# Fitting a minibinder to a DsrE family protein

How do you grip a surface where greasy side chains sit right beside acidic ones? This site, on a DsrE family protein from Pseudomonadota, mixes proline, valine, leucine and methionine with aspartate and glutamate across helices and loops. Covering nonpolar surface generally pays, while stripping water from a charge has a cost, and a binder has to manage both at once.

The target sequence: MIRTIAVLAALGLTGAAHAGPDDFSYGPVFDSYGRVADIPDAEALPADTVLRVAFDIAEGADPGEVSRRIDSAARFINMHARAGLEPMNVEVAIVLHGRAAWDVTKADWYAAHQDGAENANAELVAQLIDLGGVRFFVCGQTAAYYDITGDDLLPGVQMSLSAMTAHALLQQDGYTLNPF

The starting design, a 94-residue minibinder: GFREKFRELAAQLAEALPPRFDDPILPPMVSPALSTLIRAVASGSARSLPEAVDRLQERHPGTKLVRVAGGIRDVIEANPEQQRVFDELVEEAR

In silico complex, binder last:
Amino acid sequence: MIRTIAVLAALGLTGAAHAGPDDFSYGPVFDSYGRVADIPDAEALPADTVLRVAFDIAEGADPGEVSRRIDSAARFINMHARAGLEPMNVEVAIVLHGRAAWDVTKADWYAAHQDGAENANAELVAQLIDLGGVRFFVCGQTAAYYDITGDDLLPGVQMSLSAMTAHALLQQDGYTLNPF
Amino acid sequence: GFREKFRELAAQLAEALPPRFDDPILPPMVSPALSTLIRAVASGSARSLPEAVDRLQERHPGTKLVRVAGGIRDVIEANPEQQRVFDELVEEAR
């Protein structure tokens, strides 16, 4: 009789309850960045909800690696598109200072300061700008400290007088600080 | 208003997109792709819908959103009323 096998299969099925990385997936905006989970128990958001958020990022990624913090903007955009928010109502800005500024530099500057590594963030930044409409700002004080000029920044990344300046202007324009 | 026109156009596009894509073209991708195209034209990054698609395909080949954007262009090019609605959405987004 196969009852013992069926009992083990039933125990295996009941013991297979899980959450975790396997429940995360890409899309619909970014298919190689911004893995997110569906959260069926979350409070529903009206589709016309407006989110204007500024991410403050000071910590750089390890050499040659994608920044988990910059990737979080892709996650934010993917998760709210999946939750049914109108795409034009989700507005993200990223303000970079400290070593995070290195992650948005062109290949020559990056390689010179990261032991010849390629900047894995270049494609992520380009997609965030082109597909997600994300606005990028680098603290000009940080840039001066590290000898980063405007020409050293990836295309579409703006130089601000300072991170404080960028945040003040964003807040006056209705962006809330995402304390990431 | 803008939101109602956007939703109606997105729904029409989702119905009209051909089933030839490897992954099913899902309604979840149509609205984001349409939004990306409206932003590109409204910002001046591209002068027109066809140019917006061409530039995205050049810079981001192989991304699923950009493939959906190409399908959107093809559908709108065949429908003058949809082209007019797209142009109105662009002007309102400026």
């Amino acid at each position: 009789m196969i009852r013992t096998i069926a009992v083990l299969a039933a125990l295996g099925l009941t013991g297979a309850a899980h959450a975790g990385p396997d429940d995360f997936s890409y899309g619909p905006v970014f298919d190689s960045y911004g893995r997110v989970a569906d959260i069926p128990d979350a409070e529903a958001l009206p589709a016309d909800t407006v989110l204007r958020v500024a991410f403050d990022i000071a910590e750089g990624a390890d050499p040659g690696e994608v920044s988990r913090r910059i990737d979080s903007a892709a996650r934010f955009i993917n998760m709210h598109a999946r939750a049914g928010l109108e795409p034009m109502n989700v507005e993200v800005a990223i303000v970079l200072h400290g070593r995070a500024a290195w992650d948005v530099t062109k290949a020559d500057w990056y390689a010179a300061h990261q032991d010849g590594a390629e900047n894995a963030n270049a494609e992520l930044v380009a997609q965030l700008i082109d597909l997600g409409g994300v606005r990028f700002f680098v603290c000009g004080q940080t840039a001066a400290y590290y000898d980063i000029t405007g020409d050293d920044l990836l295309p579409g990344v703006q130089m601000s007088l300072s991170a404080m300046t960028a945040h003040a202007l964003l807040q006056q324009d209705g962006y809330t600080l995402n304390p990431f | 208003g803008f939101r109602e026109k956007f939703r109606e156009l997105a729904a029409q596009l989702a119905e009209a997109l051909p089933p030839r894509f490897d992954d099913p073209i899902l309604p979840p991708m149509v609205s984001p792709a349409l939004s990306t195209l409206i932003r590109a034209v409204a910002s001046g990054s591209a002068r027109s819908l066809p140019e917006a698609v061409d530039r995205l395909q050049e810079r981001h080949p192989g991304t699923k959103l950009v493939r959906v954007a190409g399908g959107i262009r093809d559908v709108i090019e065949a429908n003058p009323e949809q082209q007019r609605v797209f142009d109105e959405l662009v002007e309102e987004a400026r």

Every structure and outcome here is computed, with nothing measured at the bench. Each candidate is made from the best design so far, the incumbent, and compared with it.

## 1. T36Y/R39T

On binder helix 2, T36 touches target L131 and hydrogen-bonds to its backbone, while R39 bonds to the backbone of target P87 and rests on M88. Will the target be bound less tightly after T36Y/R39T?

Yes, far less tightly in the prediction, which finds no reliable placement for the binder. Tyrosine may crowd L131, or threonine may lack arginine's reach, but the two effects cannot be separated.

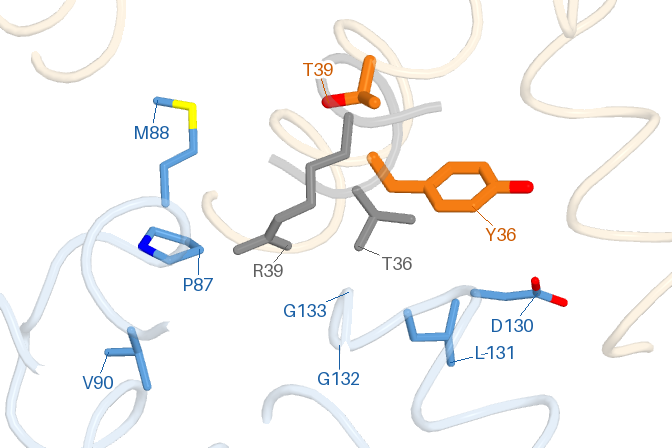
T36Y/R39T near target P87, M88 and L131, with old side chains gray, new ones orange and target residues blue. Only one of the repeated predictions is pictured each time, with dashes for its possible hydrogen bonds; the text goes by what most predictions agree on, which may be fewer bonds.

## 2. H60F

H60, in a binder loop, lies against target A126, Q127 and D130, hydrogen-bonding to the last. Is H60F a substitution you would regret ordering?

Not really: predicted binding is about the same, and the incumbent stays. Phenylalanine gives up the hydrogen bond but adds contact with target E123 and L131, while binder R59 moves its salt bridge from D130 to E123. The gains and losses may cancel.

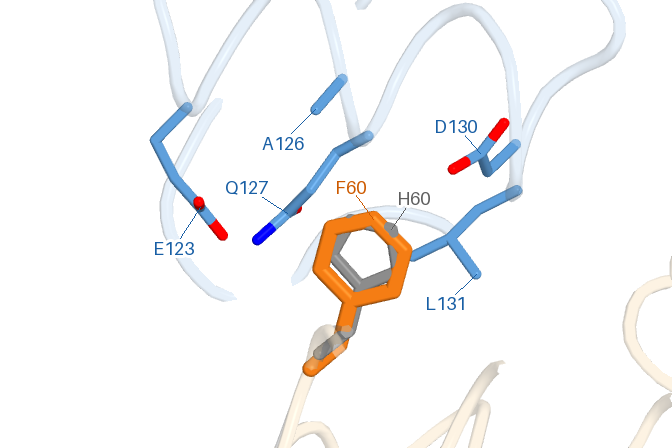
H60F among target E123, A126, Q127, D130 and L131.

## 3. T36A

This candidate changes only binder T36, the residue hydrogen-bonded to the backbone of target L131. Is the T36A version a better binder than the incumbent?

Yes, it is predicted to be better, and it becomes the incumbent. Alanine only grazes target D130 and L131. Binder L56 now meets D130, and R39 trades its bond to target P87 for contact with G133. A smaller side chain may let the surrounding helices settle differently, making threonine's hydrogen bond dispensable.

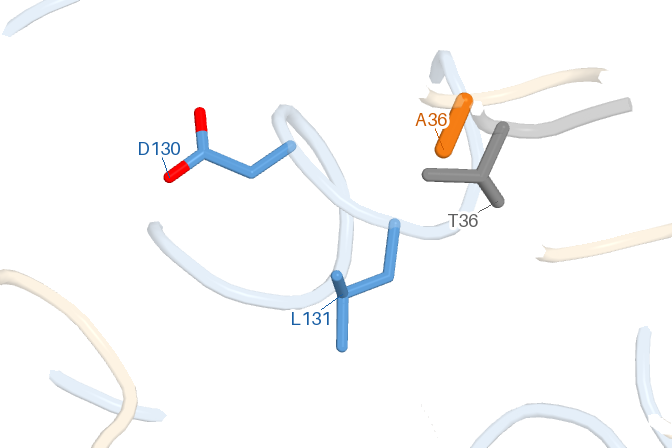
T36A beside target D130 and L131.

## 4. P28I/S35M

On helix 2, binder P28 touches the target's own P28, and S35 touches target P87. Is P28I/S35M an upgrade?

Yes, it is a predicted upgrade, and both substitutions carry forward. Isoleucine keeps the P28 contact, and methionine spans target P87 and M88. Binder F6 also reaches P87, and R3 gains a hydrogen bond to target N89. Larger nonpolar side chains plausibly cover these greasy patches better, though neither substitution can claim the credit alone.

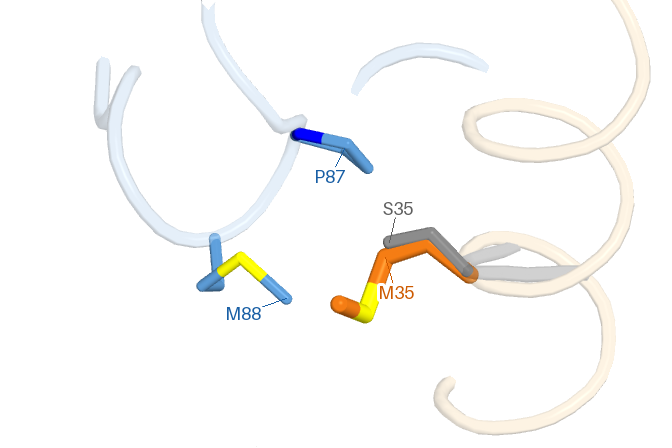
S35M beside target P87 and M88.

## 5. R3E/L65K

R3, on binder helix 1, hydrogen-bonds to target N89, while L65, on helix 4, nestles against target V29 and L131. Will R3E/L65K loosen the grip?

Yes, predicted binding is much weaker, with no trustworthy pose, so the pair is dropped. Lysine would bring a charge to a nonpolar patch, and glutamate would sit near the acidic target E86. Either could be responsible.

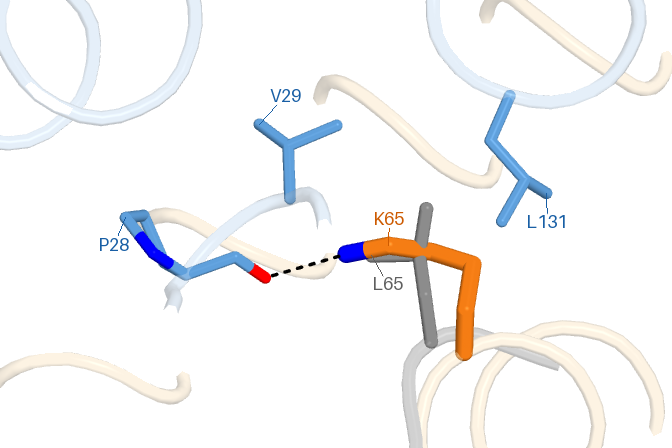
L65K near target P28, V29 and L131.

## 6. R3W/H60S

Binder R3 and H60 both supply hydrogen bonds, to target N89 and D130 respectively. Would you regret ordering R3W/H60S?

Probably: computed binding is far worse, and the incumbent stands. The binder finds no convincing position, so there are no new contacts to read. Replacing two polar anchors at once may be too much.

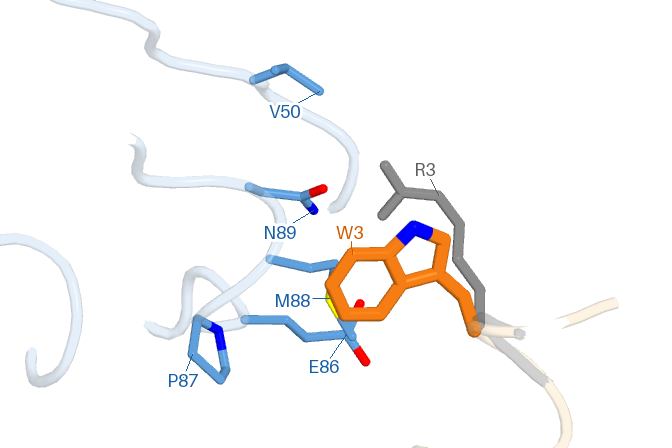
R3W overlaid on the incumbent's pose, near target E86, M88 and N89.

## 7. R39Y/K64T

Binder R39 leans on target G133. K64, on helix 4, touches target D31 and hydrogen-bonds to it through its own backbone. Does R39Y/K64T make a better binder?

No, it is predicted to be a poorer one and is set aside. Threonine keeps the backbone bond and adds another hydrogen bond to D31, but tyrosine makes no lasting contact. Losing arginine's reach is a plausible cause, though removing lysine's positive charge beside D31 could also matter.

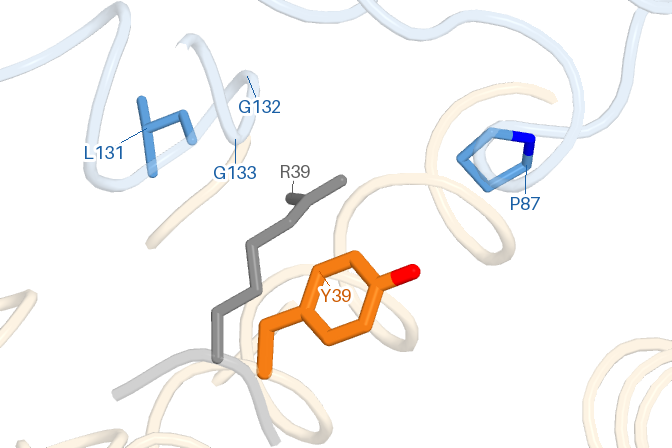
R39Y near target P87, L131, G132 and G133.

## 8. M29R/S31E

On helix 2, binder M29 covers target P28, and S31 sits against target P87. Is M29R/S31E an upgrade on the incumbent?

No, it is a modelled downgrade. Arginine hydrogen-bonds to the backbone of target A81 and R82, glutamate still touches P87, and binder L26 meets R82. However, binder positions 25, 28 and 29 all let go of target P28. The new polar contacts apparently fail to repay that lost packing.

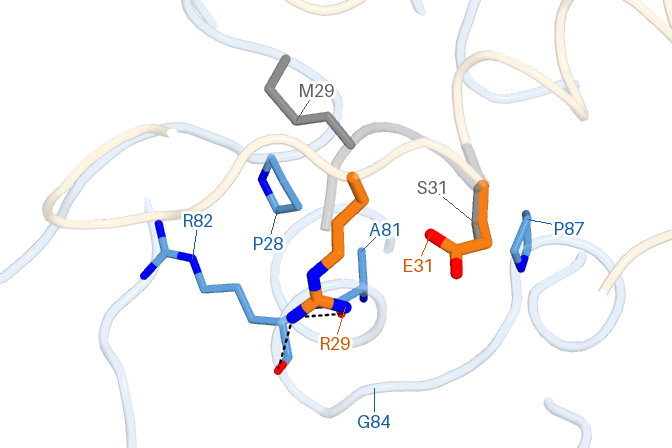
M29R/S31E near target P28, A81, R82 and P87.

## 9. F6V

F6, on binder helix 1, lies across target P87 and M88. Will the target be held less tightly after F6V?

Yes, less tightly by prediction, so phenylalanine stays. Valine reaches only M88. Binder R3, P32 and R39 pick up contacts, but these seem not to replace a ring large enough to cover both target residues.

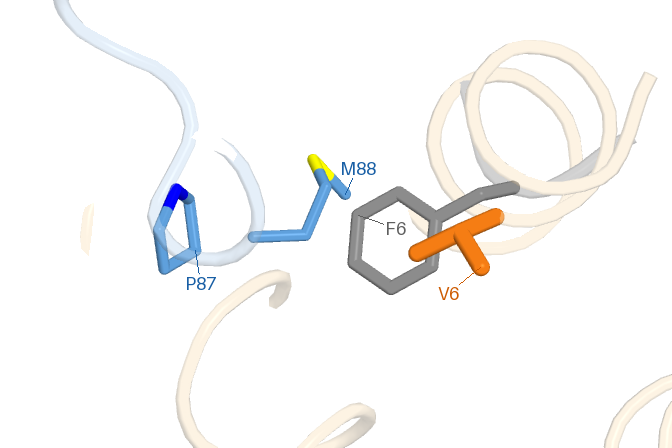
F6V beside target P87 and M88.

## 10. I25F/T63H

I25, on binder helix 2, touches target P28, while loop residue T63 just brushes target D31, Q127 and L131. Is I25F/T63H an order you would regret?

Not really: expected binding is unchanged, and neither substitution is kept. Phenylalanine spreads over target G27, P28 and R82, and histidine hydrogen-bonds to D31 and Q127 while resting on L131. The contacts do not explain why this richer interface brings no gain.

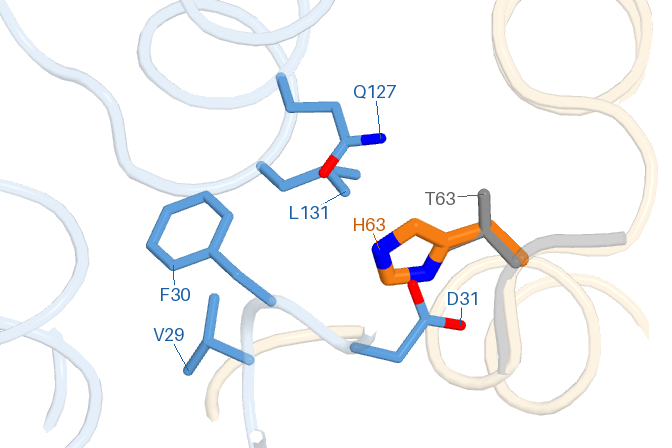
T63H near target D31, Q127 and L131.

## 11. M35E/R59Y

Binder M35 covers target P87 and M88, and R59, on helix 3, forms a salt bridge with target D130. Is the M35E/R59Y version the better binder?

No, it is predicted to be far poorer and is discarded. Glutamate occupies methionine's nonpolar spot, tyrosine hardly reaches D130, and binder F6 slips off P87. Putting a charge on a greasy surface and breaking a salt bridge could both contribute.

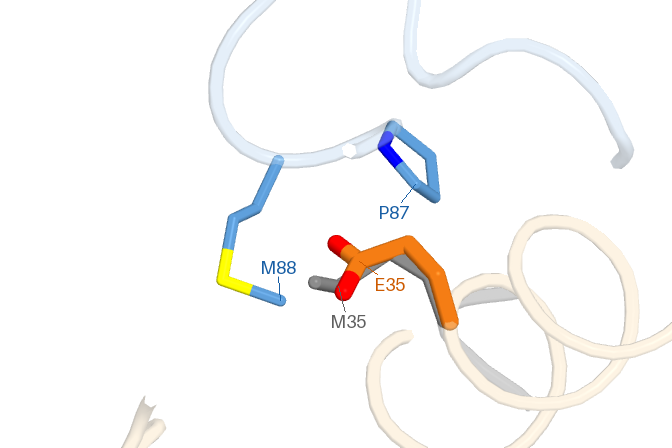
M35E beside target P87 and M88.

## 12. M35L/L65H

Binder M35 sits on target P87 and M88, and L65 on target V29 and L131. Will M35L/L65H weaken binding?

Yes, greatly in the prediction, so the incumbent remains. Both new side chains keep the same partners, although binder L56 leaves target D130. Leucine for methionine is chemically mild, which makes the more polar histidine the likelier culprit, but this pair cannot prove it.

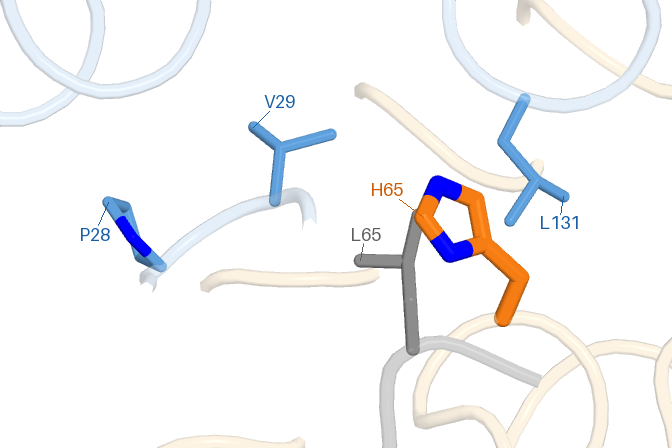
L65H near target P28, V29 and L131.

## 13. K64Q

Binder K64 rests against target D31 and offers it a backbone hydrogen bond. Would ordering K64Q be cause for regret?

Not really: modelled binding is level, and lysine is retained. Glutamine preserves both interactions. This suggests that the backbone does the work here and that the positive charge adds little.

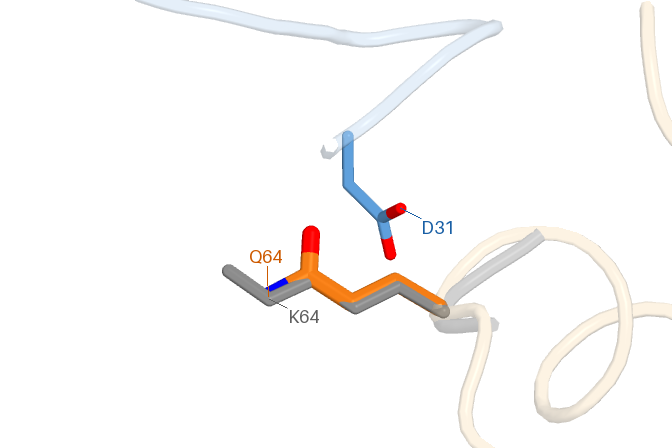
K64Q beside target D31.

## 14. P32F/A36L

On helix 2, binder P32 touches target V29, while A36 skims target D130 and L131. Does P32F/A36L bind better than the incumbent?

No, they are predicted to be on par, and the incumbent stays. Phenylalanine extends from V29 to target A81 and P87, and leucine settles on L131. Meanwhile, binder R39 and L56 lose the contacts that arrived with T36A. A gain at position 32 might be masking a cost at 36.

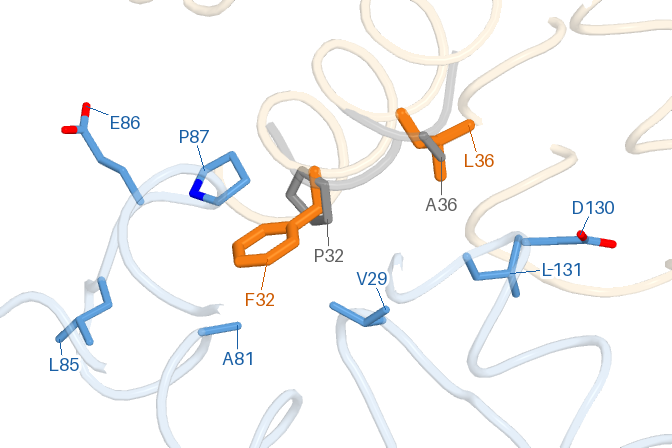
P32F/A36L near target V29, A81, P87 and L131.

## 15. L65F

Here binder L65, the partner of target V29 and L131, changes alone. Is L65F an upgrade?

No, it is a large predicted downgrade, and leucine stays. Phenylalanine touches the same residues, while target D130 loses binder L56 and gains a salt bridge with R55. Those contacts alone do not explain the drop. Since the lysine and histidine candidates also fare badly, this spot probably needs leucine's shape as well as its greasiness.

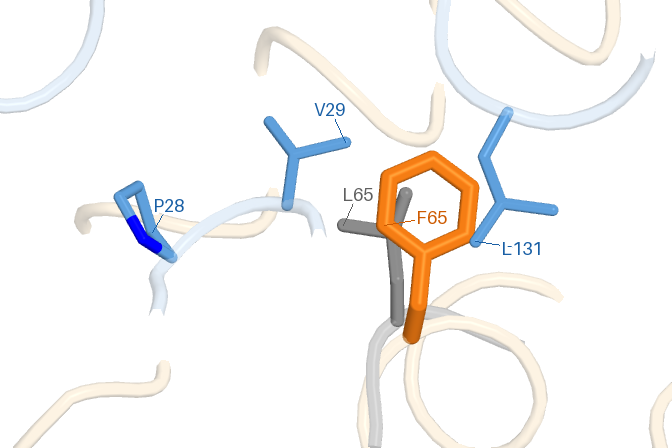
L65F near target P28, V29 and L131.

## 16. P32Y

In the incumbent, binder P32 touches only target V29. Will the target be bound less tightly after P32Y?

No, more tightly according to the prediction, and this candidate becomes the incumbent. Tyrosine keeps V29, adds target A81, E86 and P87, and hydrogen-bonds to the backbone of L85. Binder I28 also reaches target A81 and G84, though M29 leaves target P28. The ring likely fills space that proline leaves open, with its hydroxyl finding a polar partner.

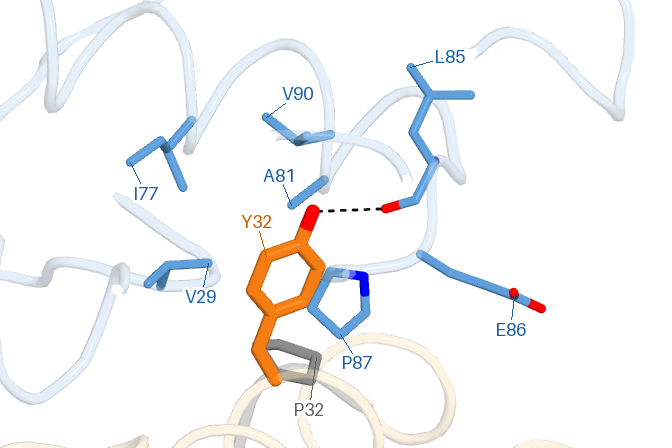
P32Y among target V29, A81, L85, E86 and P87.

## 17. I25T

Binder I25 rests on the ring of target P28. Is I25T something you would regret ordering?

Not really: computed binding holds steady, and isoleucine is kept. Threonine still touches P28, with small contact gains and losses elsewhere. Position 25 appears tolerant of different sizes and polarities.

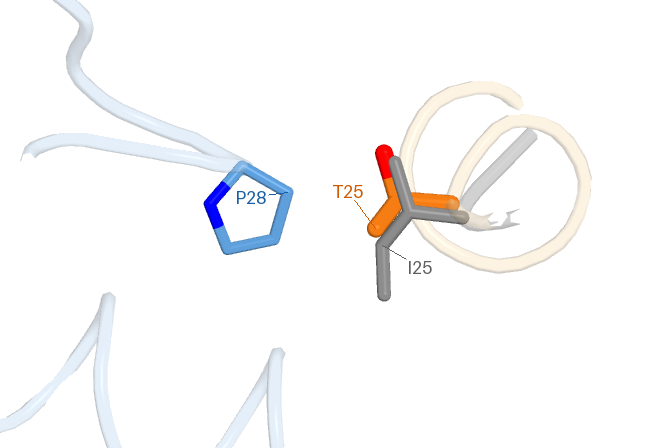
I25T beside target P28.

## 18. Y32W

Binder Y32 contacts target V29, A81, E86 and P87 and bonds to the L85 backbone. Is the Y32W version a better binder?

No, the two are on par in the prediction, so tyrosine stays. Tryptophan keeps those interactions and also reaches target I77 and V90, while binder I28 loses target G84. Tyrosine may already capture most of what this space offers.

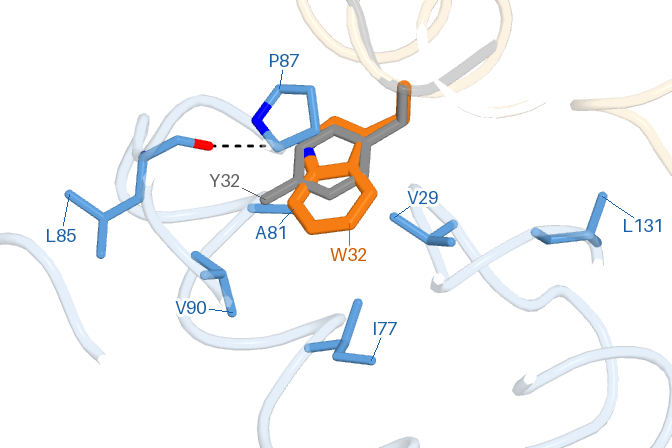
Y32W among target V29, I77, A81, L85, P87 and V90.

## What this target wants

The best design carries P28I/P32Y/S35M/T36A: GFREKFRELAAQLAEALPPRFDDPILPIMVSYALMALIRAVASGSARSLPEAVDRLQERHPGTKLVRVAGGIRDVIEANPEQQRVFDELVEEAR

It is predicted to bind far better than the start, with a confidently modelled interface.

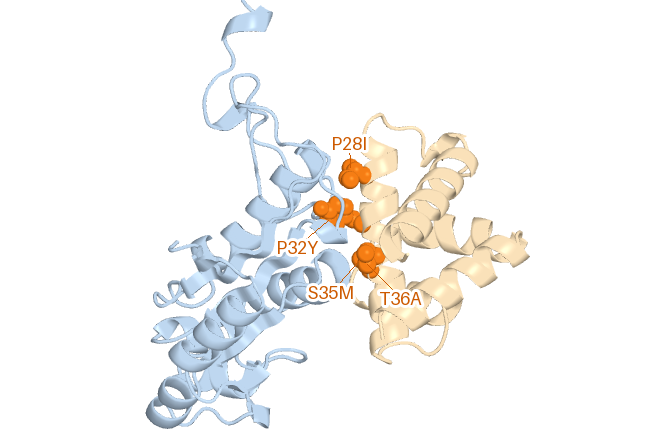
The final complex, with the target pale blue, the binder pale orange and side chains that differ from the start shown as orange spheres.

The predictions favor nonpolar cover for target P28, V29, A81, P87, M88 and L131. On the binder, that means phenylalanine over valine at 6, leucine at 65, and a hydrogen-bonding aromatic, tyrosine or tryptophan, at 32. Isoleucine at 28 and methionine at 35 are favored as a pair, and alanine is preferred to threonine at 36.

Around that core, the best design keeps polar links from binder R3 to target N89, R7 to E86, R59 and H60 to D130, and the backbone of position 64 to D31. Binder R39, against target G133, also looks worth keeping. Positions 25 and 64 tolerate some change, and 60 accepts phenylalanine.

The predictions argue against replacing binder L65, even with greasy phenylalanine. They also disfavor candidates that put charges at binder positions 29, 31, 35 or 65, although that evidence comes from paired substitutions. Extra contacts alone are no promise of tighter predicted binding, so check what each new side chain displaces.